The starting design was a 67-residue minibinder, two helical stretches joined by a highly acidic linker, and it had no well-defined position on its target. That target was the Maintenance of Photosystem II under High light 2 C-terminal domain-containing protein from Mesangiospermae. All structures and binding outcomes here were predicted by computer, and none was measured.

Target sequence: MGRRSGLASCVLAALAASFSPLAADRPARALVLEEDDDIELLERVKEDRKKRLEKQRIISASGAETGYLQDLIYKLSKVGQAIDKDNLPDASSVLGPSTDAQWVQNINAAFSKFSSSPEERSTVDSFNASLASLFTSVNKLDAGSSKSAFVSSATALEKWIALAGLSGQLKGF

Starting binder sequence: QEEEKEEKKEEAIELAERLKRRNEEVYEELKKKNDDDDDDDEEEEEEEMIASFISFARSIIRFARSQ

Modelled complex:
Amino acid sequence: MGRRSGLASCVLAALAASFSPLAADRPARALVLEEDDDIELLERVKEDRKKRLEKQRIISASGAETGYLQDLIYKLSKVGQAIDKDNLPDASSVLGPSTDAQWVQNINAAFSKFSSSPEERSTVDSFNASLASLFTSVNKLDAGSSKSAFVSSATALEKWIALAGLSGQLKGF
Amino acid sequence: QEEEKEEKKEEAIELAERLKRRNEEVYEELKKKNDDDDDDDEEEEEEEMIASFISFARSIIRFARSQ
């Protein structure tokens, strides 16, 4: 398997293009960059480890927020069962009349606390949009739209749980 | 559009199969523990929760296939 030589060649072109005075040191810079790349790789590995440990500490210290997420999963389970039985009034009873409900505010507090990247926050936005569609569809007794919104909500939630590092921390996920 | 719709359907089915398998494994472990333990409310509540999650996964599969 090739070394990172091709990358270094492309990197040299990109790096050199930005600074004319530094371009005069390309041969020495290439050698220094190789040593700096090894040091930077080691530092990146250490930093990634620190981030994982800190996030796990936050999750461990956040029982209330984890509980909010567990309640969400339970509520979606009940909603899915109700939709499956074609009992949309029962699904509506589980959700309530609107996304202003306390449990929705609670899960968004948990999402905010556990999201650490733009991708996680984007996934939360997708979930909340799908959840709003689920409220609307269920309260309108629209079975087709309810099924679609339910699947979208569950898919976005599973994606977010995996991204946030909560896989195996929440029962059912 | 048809390819994207089919990919979302397949993604939802894969999600649900993964969730179902995970929860079935936990449920079987709970039943194994019940062979030699006392009867209490905490254990019954956990079994009900896991059964709910299995039903949740089945609902996703059913919905994805009906799309």
């Amino acid at each position: 398997m090739g070394r990172r030589s091709g990358l270094a060649s492309c990197v040299l072109a990109a790096l050199a293009a930005s600074f004319s005075p530094l371009a005069a040191d390309r041969p020495a810079r290439a050698l220094v960059l190789e040593e700096d790349d090894d040091i930077e790789l080691l530092e990146r590995v250490k930093e990634d480890r620190k981030k994982r440990l800190e996030k796990q500490r936050i999750i461990s210290a956040s029982g209330a927020e984890t509980g909010y997420l567990q309640d969400l999963i339970y509520k979606l389970s009940k909603v899915g069962q109700a939709i499956d039985k074609d009992n949309l009034p029962d699904a509506s009873s589980v959700l309530g009349p609107s996304t202003d409900a306390q449990w929705v505010q609670n899960i968004n507090a948990a999402f905010s606390k556990f999201s650490s990247s733009p991708e996680e926050r984007s996934t939360v936005d997708s979930f909340n949009a799908s959840l709003a569609s689920l409220f609307t569809s269920v309260n309108k007794l629209d079975a087709g739209s309810s099924k679609s919104a339910f699947v979208s909500s569950a898919t976005a939630l599973e994606k977010w749980i995996a991204l946030a590092g909560l896989s195996g921390q929440l029962k059912g996920f | 559009q048809e390819e994207e719709k089919e990919e979302k359907k397949e993604e939802a089915i894969e999600l649900a199969e993964r969730l179902k398998r995970r929860n079935e494994e936990v449920y079987e472990e709970l039943k194994k523990k019940n062979d030699d333990d006392d009867d209490d409310d905490e254990e019954e509540e956990e079994e009900e929760m896991i059964a709910s999650f299995i039903s949740f996964a089945r609902s996703i599969i059913r919905f994805a296939r009906s799309q």

All substitutions were in the binder; residues numbered 70 and above belong to the target. Each mutant was made from, and compared with, the best sequence so far, called the working design.

The first mutant carried S52L and R62K, and predicted affinity rose sharply. The binder now had a defined pose, with L52 on its second helix lying against target Y74, S77 and Q81, and K62 forming a salt bridge with target D84. Leucine offers a nonpolar surface that serine lacks, which may have helped seat the helix, though its share could not be separated from the lysine's. This became the working design.

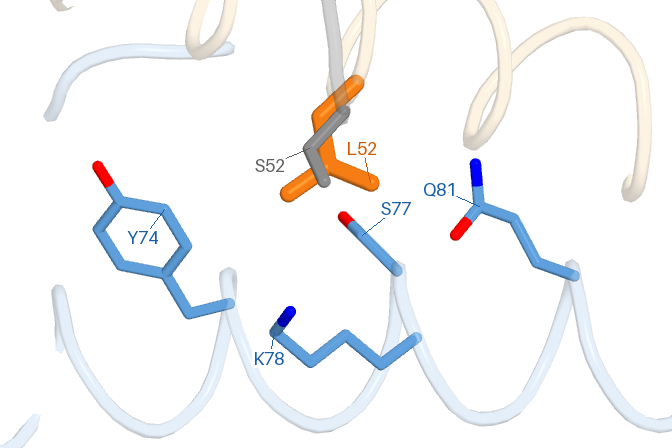
S52L beside target Y74, S77, K78 and Q81, with the old side chain in gray, the new one in orange and target residues in blue. These views use one predicted model apiece and draw its polar contacts as dashes; some don't hold up in repeat predictions, and the text doesn't count them.

With L52E and F63Y, predicted affinity fell steeply. Binder F63 had rested among target G80, I83, D84, K147 and F150, but the mutant could no longer be placed reliably. A charge at position 52 and a hydroxyl at 63 would both be costly to shield from water, so either might have been responsible.

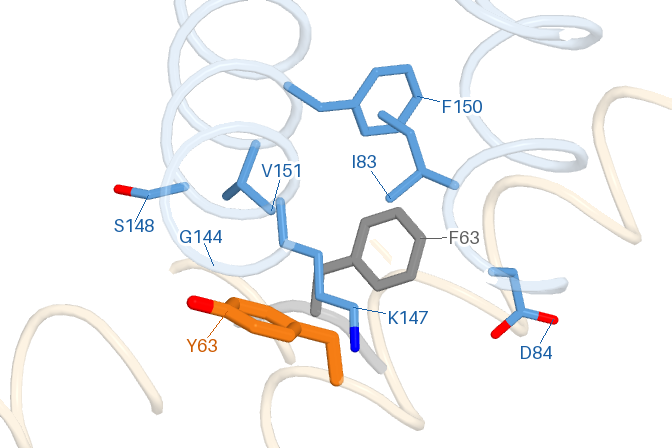
F63Y among target I83, D84, K147 and F150.

A12W with F56Y also brought a large fall in predicted affinity. Binder A12 had only grazed target V151 and T155, while F56 had occupied a largely hydrophobic patch formed by L76, S77, F150, A154 and F173. No dependable pose remained. Tryptophan may have been too bulky, or the patch may have offered no partner for the tyrosine hydroxyl.

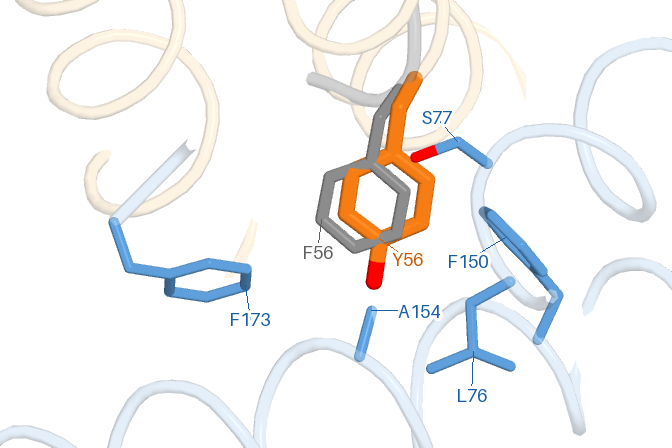
F56Y laid onto the earlier pose, with target L76, S77, F150, A154 and F173.

The next mutant combined L19V and E46L, and its predicted affinity fell markedly. On the first helix, L19 had reached target E158 and F173; valine kept only F173. Position 46 made no lasting contact in either form, and binder S55 gained a hydrogen bond to target Q81. Valine's shorter reach and weaker preference for helices may have mattered, but the contacts hardly explained so large a fall.

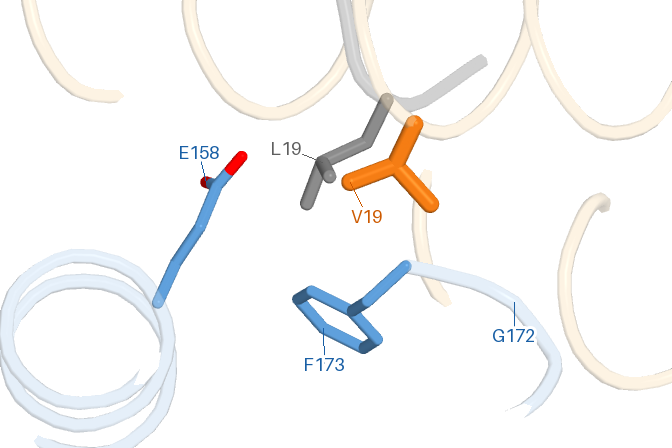
L19V near target E158, G172 and F173.

When S59T was paired with F63Q, predicted affinity fell a long way. Binder S59 and F63 had both touched target G80 and F150, and the mutant had no settled placement. Plausibly, polar glutamine could not replace the aromatic ring, although the branched threonine might also have disturbed the helix.

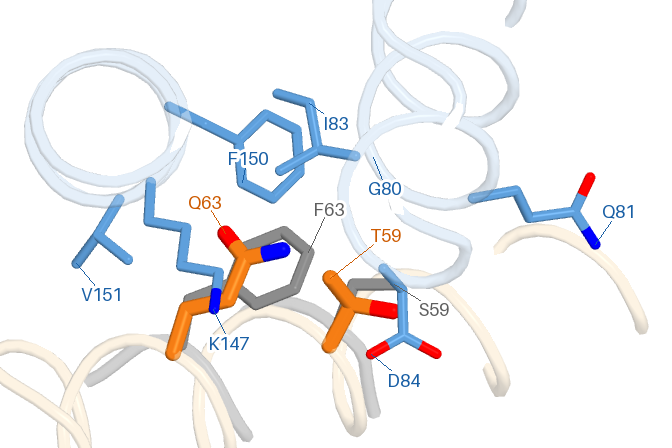
F63Q and S59T facing target G80, I83, D84, K147 and F150.

F53Y and S59I came next, and predicted affinity rose. Y53 kept the ring's contacts with target I73, K171 and G172 and added a hydrogen bond to Q70. I59 retained G80 and F150 while extending to Q81 and D84. Each side chain thus preserved an existing fit and added to it, a likely reason for the gain. Both entered the working design.

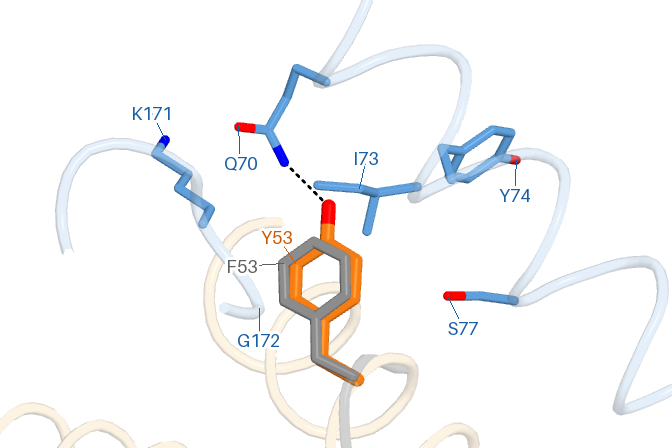
F53Y with target Q70, I73, K171 and G172.

For the mutant with L52M and F63M, predicted affinity fell. L52 had spanned target Y74, S77, K78 and Q81, whereas methionine met only Y74 and S77. M63 kept the ring's neighbours, but binder F56 lost target A154 and I59 lost F150. Flexible methionine may have filled these sites less snugly despite being hydrophobic. The working design kept L52 and F63.

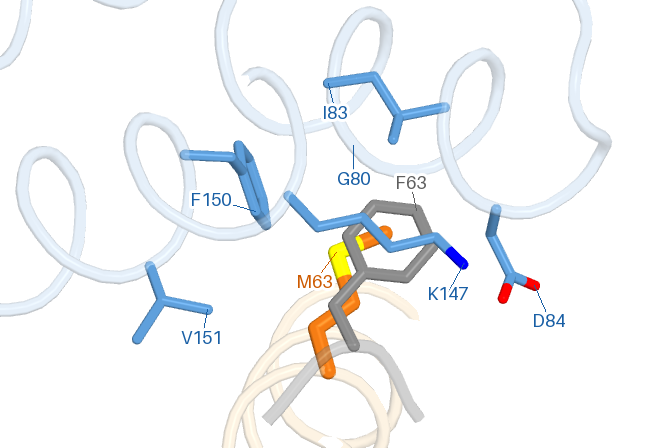
F63M against target I83, D84, K147 and F150.

After F63A and Q67E, predicted affinity fell heavily. Alanine merely brushed target K147 and V151, giving up the ring's packing against I83, D84 and F150. At the binder's end, E67 lost the contact that glutamine had made with target S148. Binder Y53 picked up S77, but that apparently could not offset the space left empty at position 63 and the altered terminus.

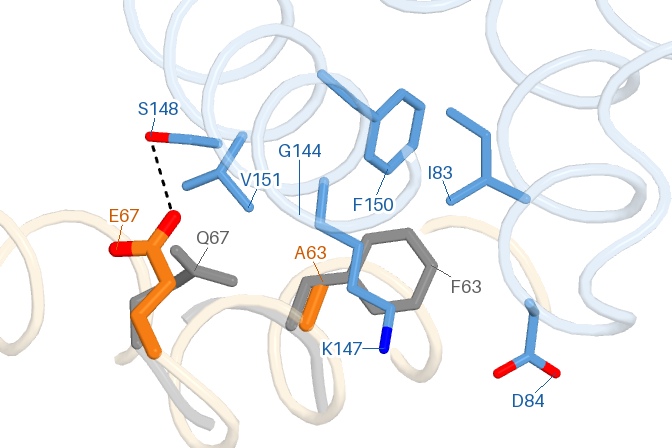
F63A and Q67E near target I83, D84, K147, S148, F150 and V151.

A12G and A16G placed two glycines in the first helix, and predicted affinity rose. Neither did much directly: G12 grazed target V151, and position 16 still had no steady partner. Elsewhere, binder E11 gained target T155, L15 gained A154, and R22 formed a salt bridge with E158, while the contacts of L19 with E158, F56 with A154 and I59 with F150 disappeared. Glycine usually destabilizes helices, but removing these methyl groups may have let this one settle differently against the target. Both substitutions were carried forward.

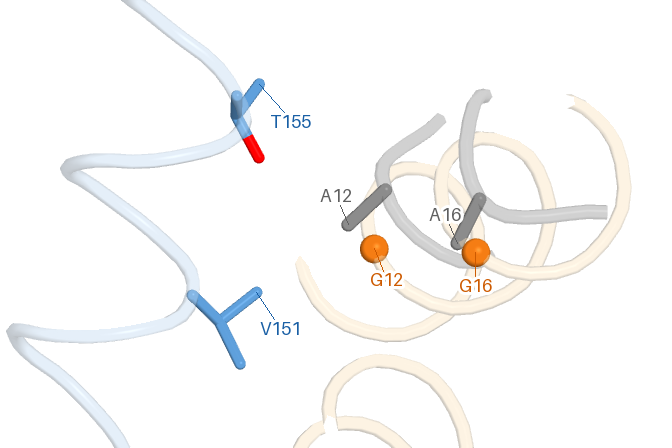
A12G and A16G with target V151 and T155.

The combination of L15Q and K62P made predicted affinity fall drastically. L15 had lain across target A154, T155 and E158, and K62 had paired with D84; now the binder's position was uncertain. Proline removes that charge and interrupts a helix's backbone hydrogen bonds, while glutamine makes a nonpolar contact polar. Either could have contributed.

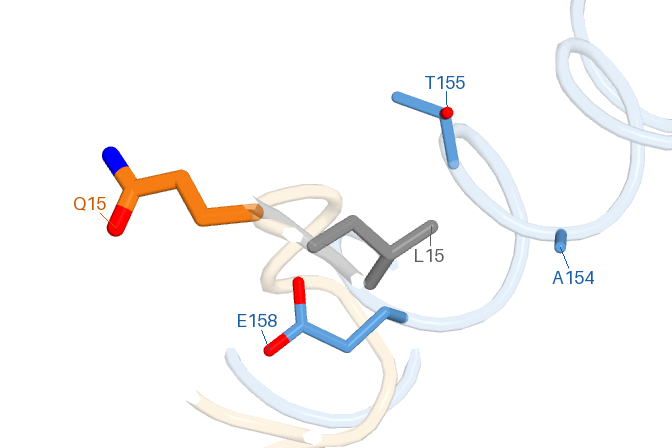
L15Q laid onto the earlier pose, beside target A154, T155 and E158.

S55E and S66E left predicted affinity about where it was. The serines had only skimmed target Q81 and K147, respectively. E66 formed a salt bridge with K147, and binder R58 formed one with D84, but E55 sat close to the like charge of D84. Binder L52 also lost K78 and Q81, and Q67 lost S148. Gains and losses seemed to cancel, and the mutant was not kept.

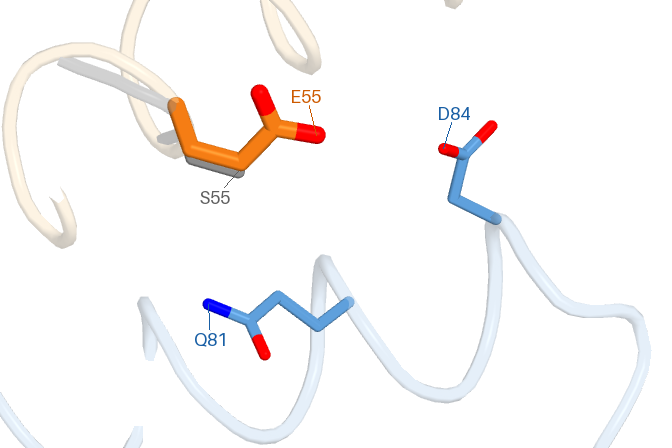
S55E near target Q81 and D84.

In the mutant bearing E11S and N23Y, predicted affinity fell sharply. Serine scarcely reached target T155, where E11 had packed, while tyrosine preserved asparagine's hydrogen bond to the backbone of target G172. Binder R22 exchanged its E158 salt bridge for a hydrogen bond to the F173 backbone, M49 lost Y74, L52 lost K78, and A64 gained V151. Such scattered changes suggested a shift across the interface, without showing which substitution caused it.

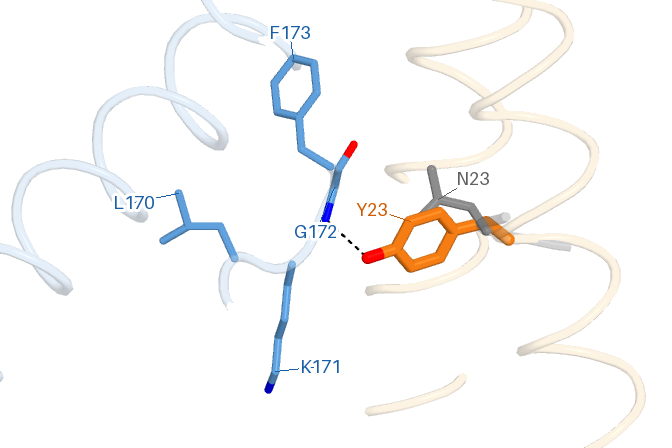
N23Y beside target L170, K171, G172 and F173.

With K8L and M49L, predicted affinity held roughly steady. Position 8 had no stable contact before or after, and leucine at 49 leaned on target Y74 as methionine had. Either nonpolar chain appeared adequate against that ring, and the working design stayed as it was.

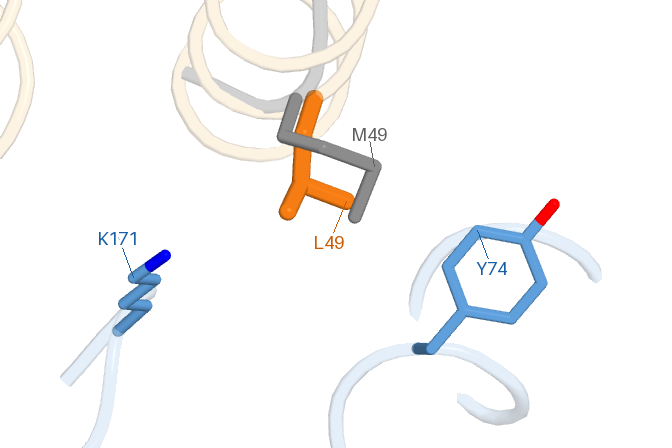
M49L with target Y74 and K171.

E4A and D40K made no appreciable difference to predicted affinity. Neither position, one in the first helix and one in the linker, engaged the target in either form, which probably explained why their charges mattered little. Binder Q67 again lost target S148. Neither substitution was retained.

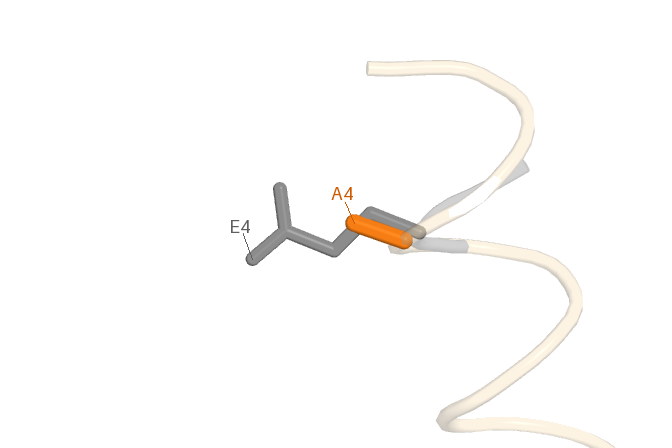
E4A, with no target residue close enough to be drawn.

The mutant with D39H and I60L likewise had much the same predicted affinity. Linker position 39 remained without a partner. I60 had touched target A154, and leucine added F150 and V151, while binder A64 also reached V151. A wider set of contacts did not amount to a predicted advantage, and the working design was unchanged.

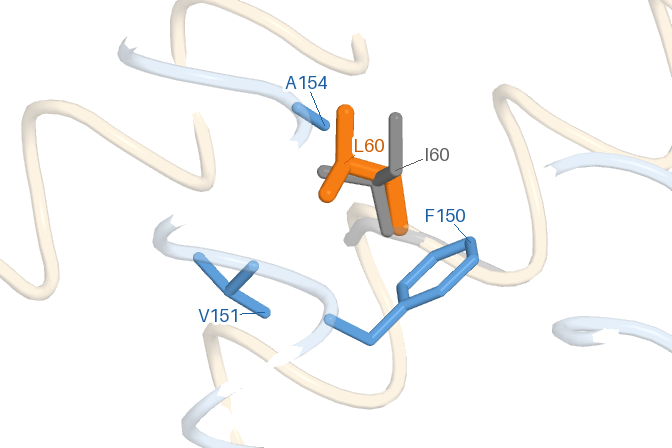
I60L facing target F150, V151 and A154.

E11D together with L15F caused predicted affinity to fall. The shorter aspartate lost target T155, while F15 kept leucine's contacts with A154, T155 and E158 and added F173. The cost might have come from the reduced reach at 11, aspartate's poorer fit to a helix, or an awkwardly accommodated ring at 15.

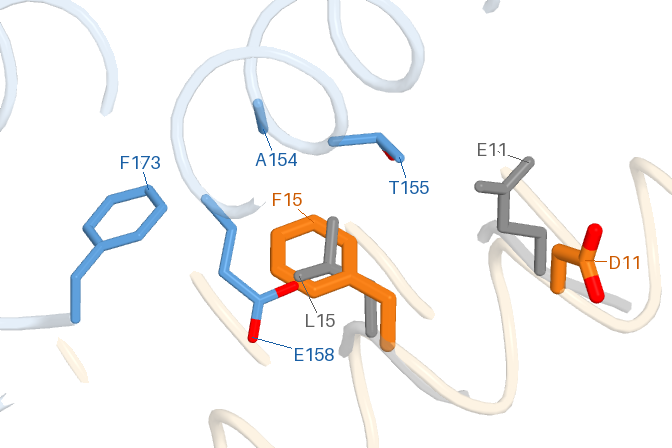
L15F and E11D near target A154, T155, E158 and F173.

After E10R and L15A, predicted affinity was essentially unchanged. Position 10 made no steady contact, and A15 retained only target T155. Binder E11 lost T155 and R22 lost its salt bridge, but L19 regained E158 and A64 met V151. The first helix seemed able to compensate for a small residue at 15, so neither leucine there nor the R22 bridge looked indispensable. The working design was retained.

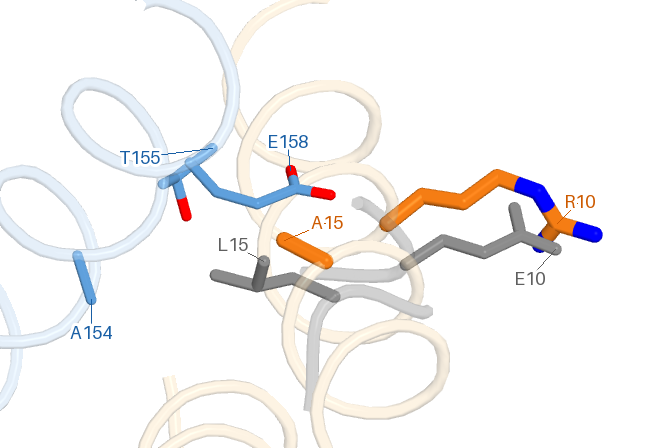
L15A and E10R with target A154, T155 and E158.

L52F and F56W enlarged two side chains on the second helix, and predicted affinity fell greatly. F52 touched the same target residues as leucine. W56 kept S77, F150 and F173 but traded L76 for A154, which binder I60 no longer reached; F63 gained G80. The larger groups may have crowded a closely fitted surface, although the contacts alone did not account for the size of the fall.

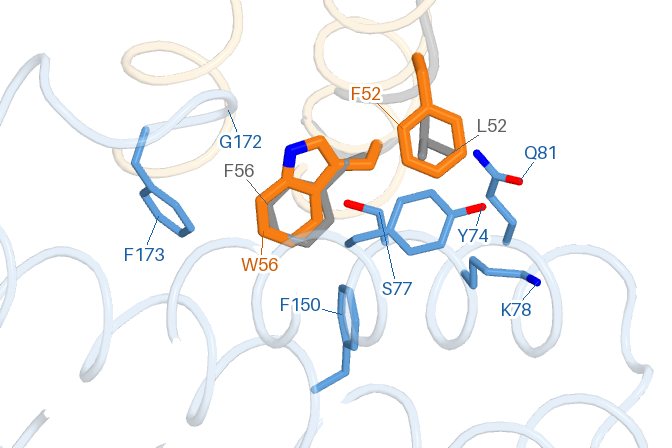
F56W and L52F among target Y74, S77, K78, Q81, F150 and F173.

With L15E and R22L, there was a steep fall in predicted affinity. L15 had packed against target A154, T155 and E158, R22 had paired with E158, and the mutant had no reliable pose. Adding a negative charge beside that glutamate while removing a positive one probably made the patch repulsive.

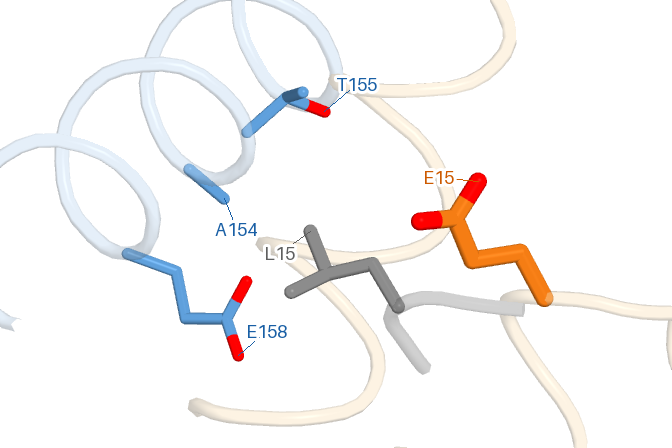
L15E laid onto the earlier pose, with target A154, T155 and E158.

The best design overall was therefore the one carrying A12G, A16G, S52L, F53Y, S59I and R62K. Its predicted affinity was far above that of the start, and its interface was modelled with confidence.

Final binder sequence: QEEEKEEKKEEGIELGERLKRRNEEVYEELKKKNDDDDDDDEEEEEEEMIALYISFARIIIKFARSQ

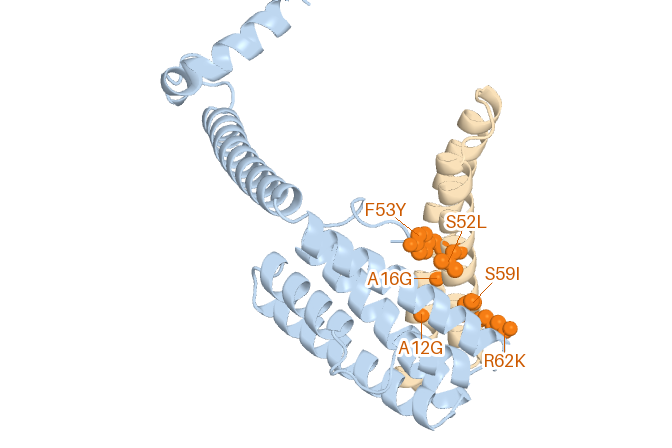
The whole final complex, with the target in pale blue, the binder in pale orange and side chains that differ from the start as orange spheres.

Taken together, the predictions favored a closely fitted hydrophobic face on the binder's second helix. It had leucine at 52 against target Y74 and S77, phenylalanine at 56 against L76, F150 and F173, and phenylalanine at 63 against I83, K147 and F150. Around these, they favored tyrosine at 53 to hydrogen-bond with Q70, isoleucine at 59 over G80, and lysine at 62 beside D84. Positions 49 and 60 also accepted leucine.

On the first helix, the favored arrangement had glycines at 12 and 16, glutamate at 11 by target T155, leucine or alanine at 15, and leucine at 19 against F173. Binder N23 bonded to the G172 backbone, and R18 and R22 paired with E158.

Because substitutions came in pairs, the individual warnings remained inferences. The predictions argued against adding polarity or bulk at 52 and 56, replacing the phenylalanine at 63, shortening 11 or 19, placing an acid near target E158, or putting proline within the second helix. The charge changes tried in the linker and near the binder's N-terminus offered no predicted gain.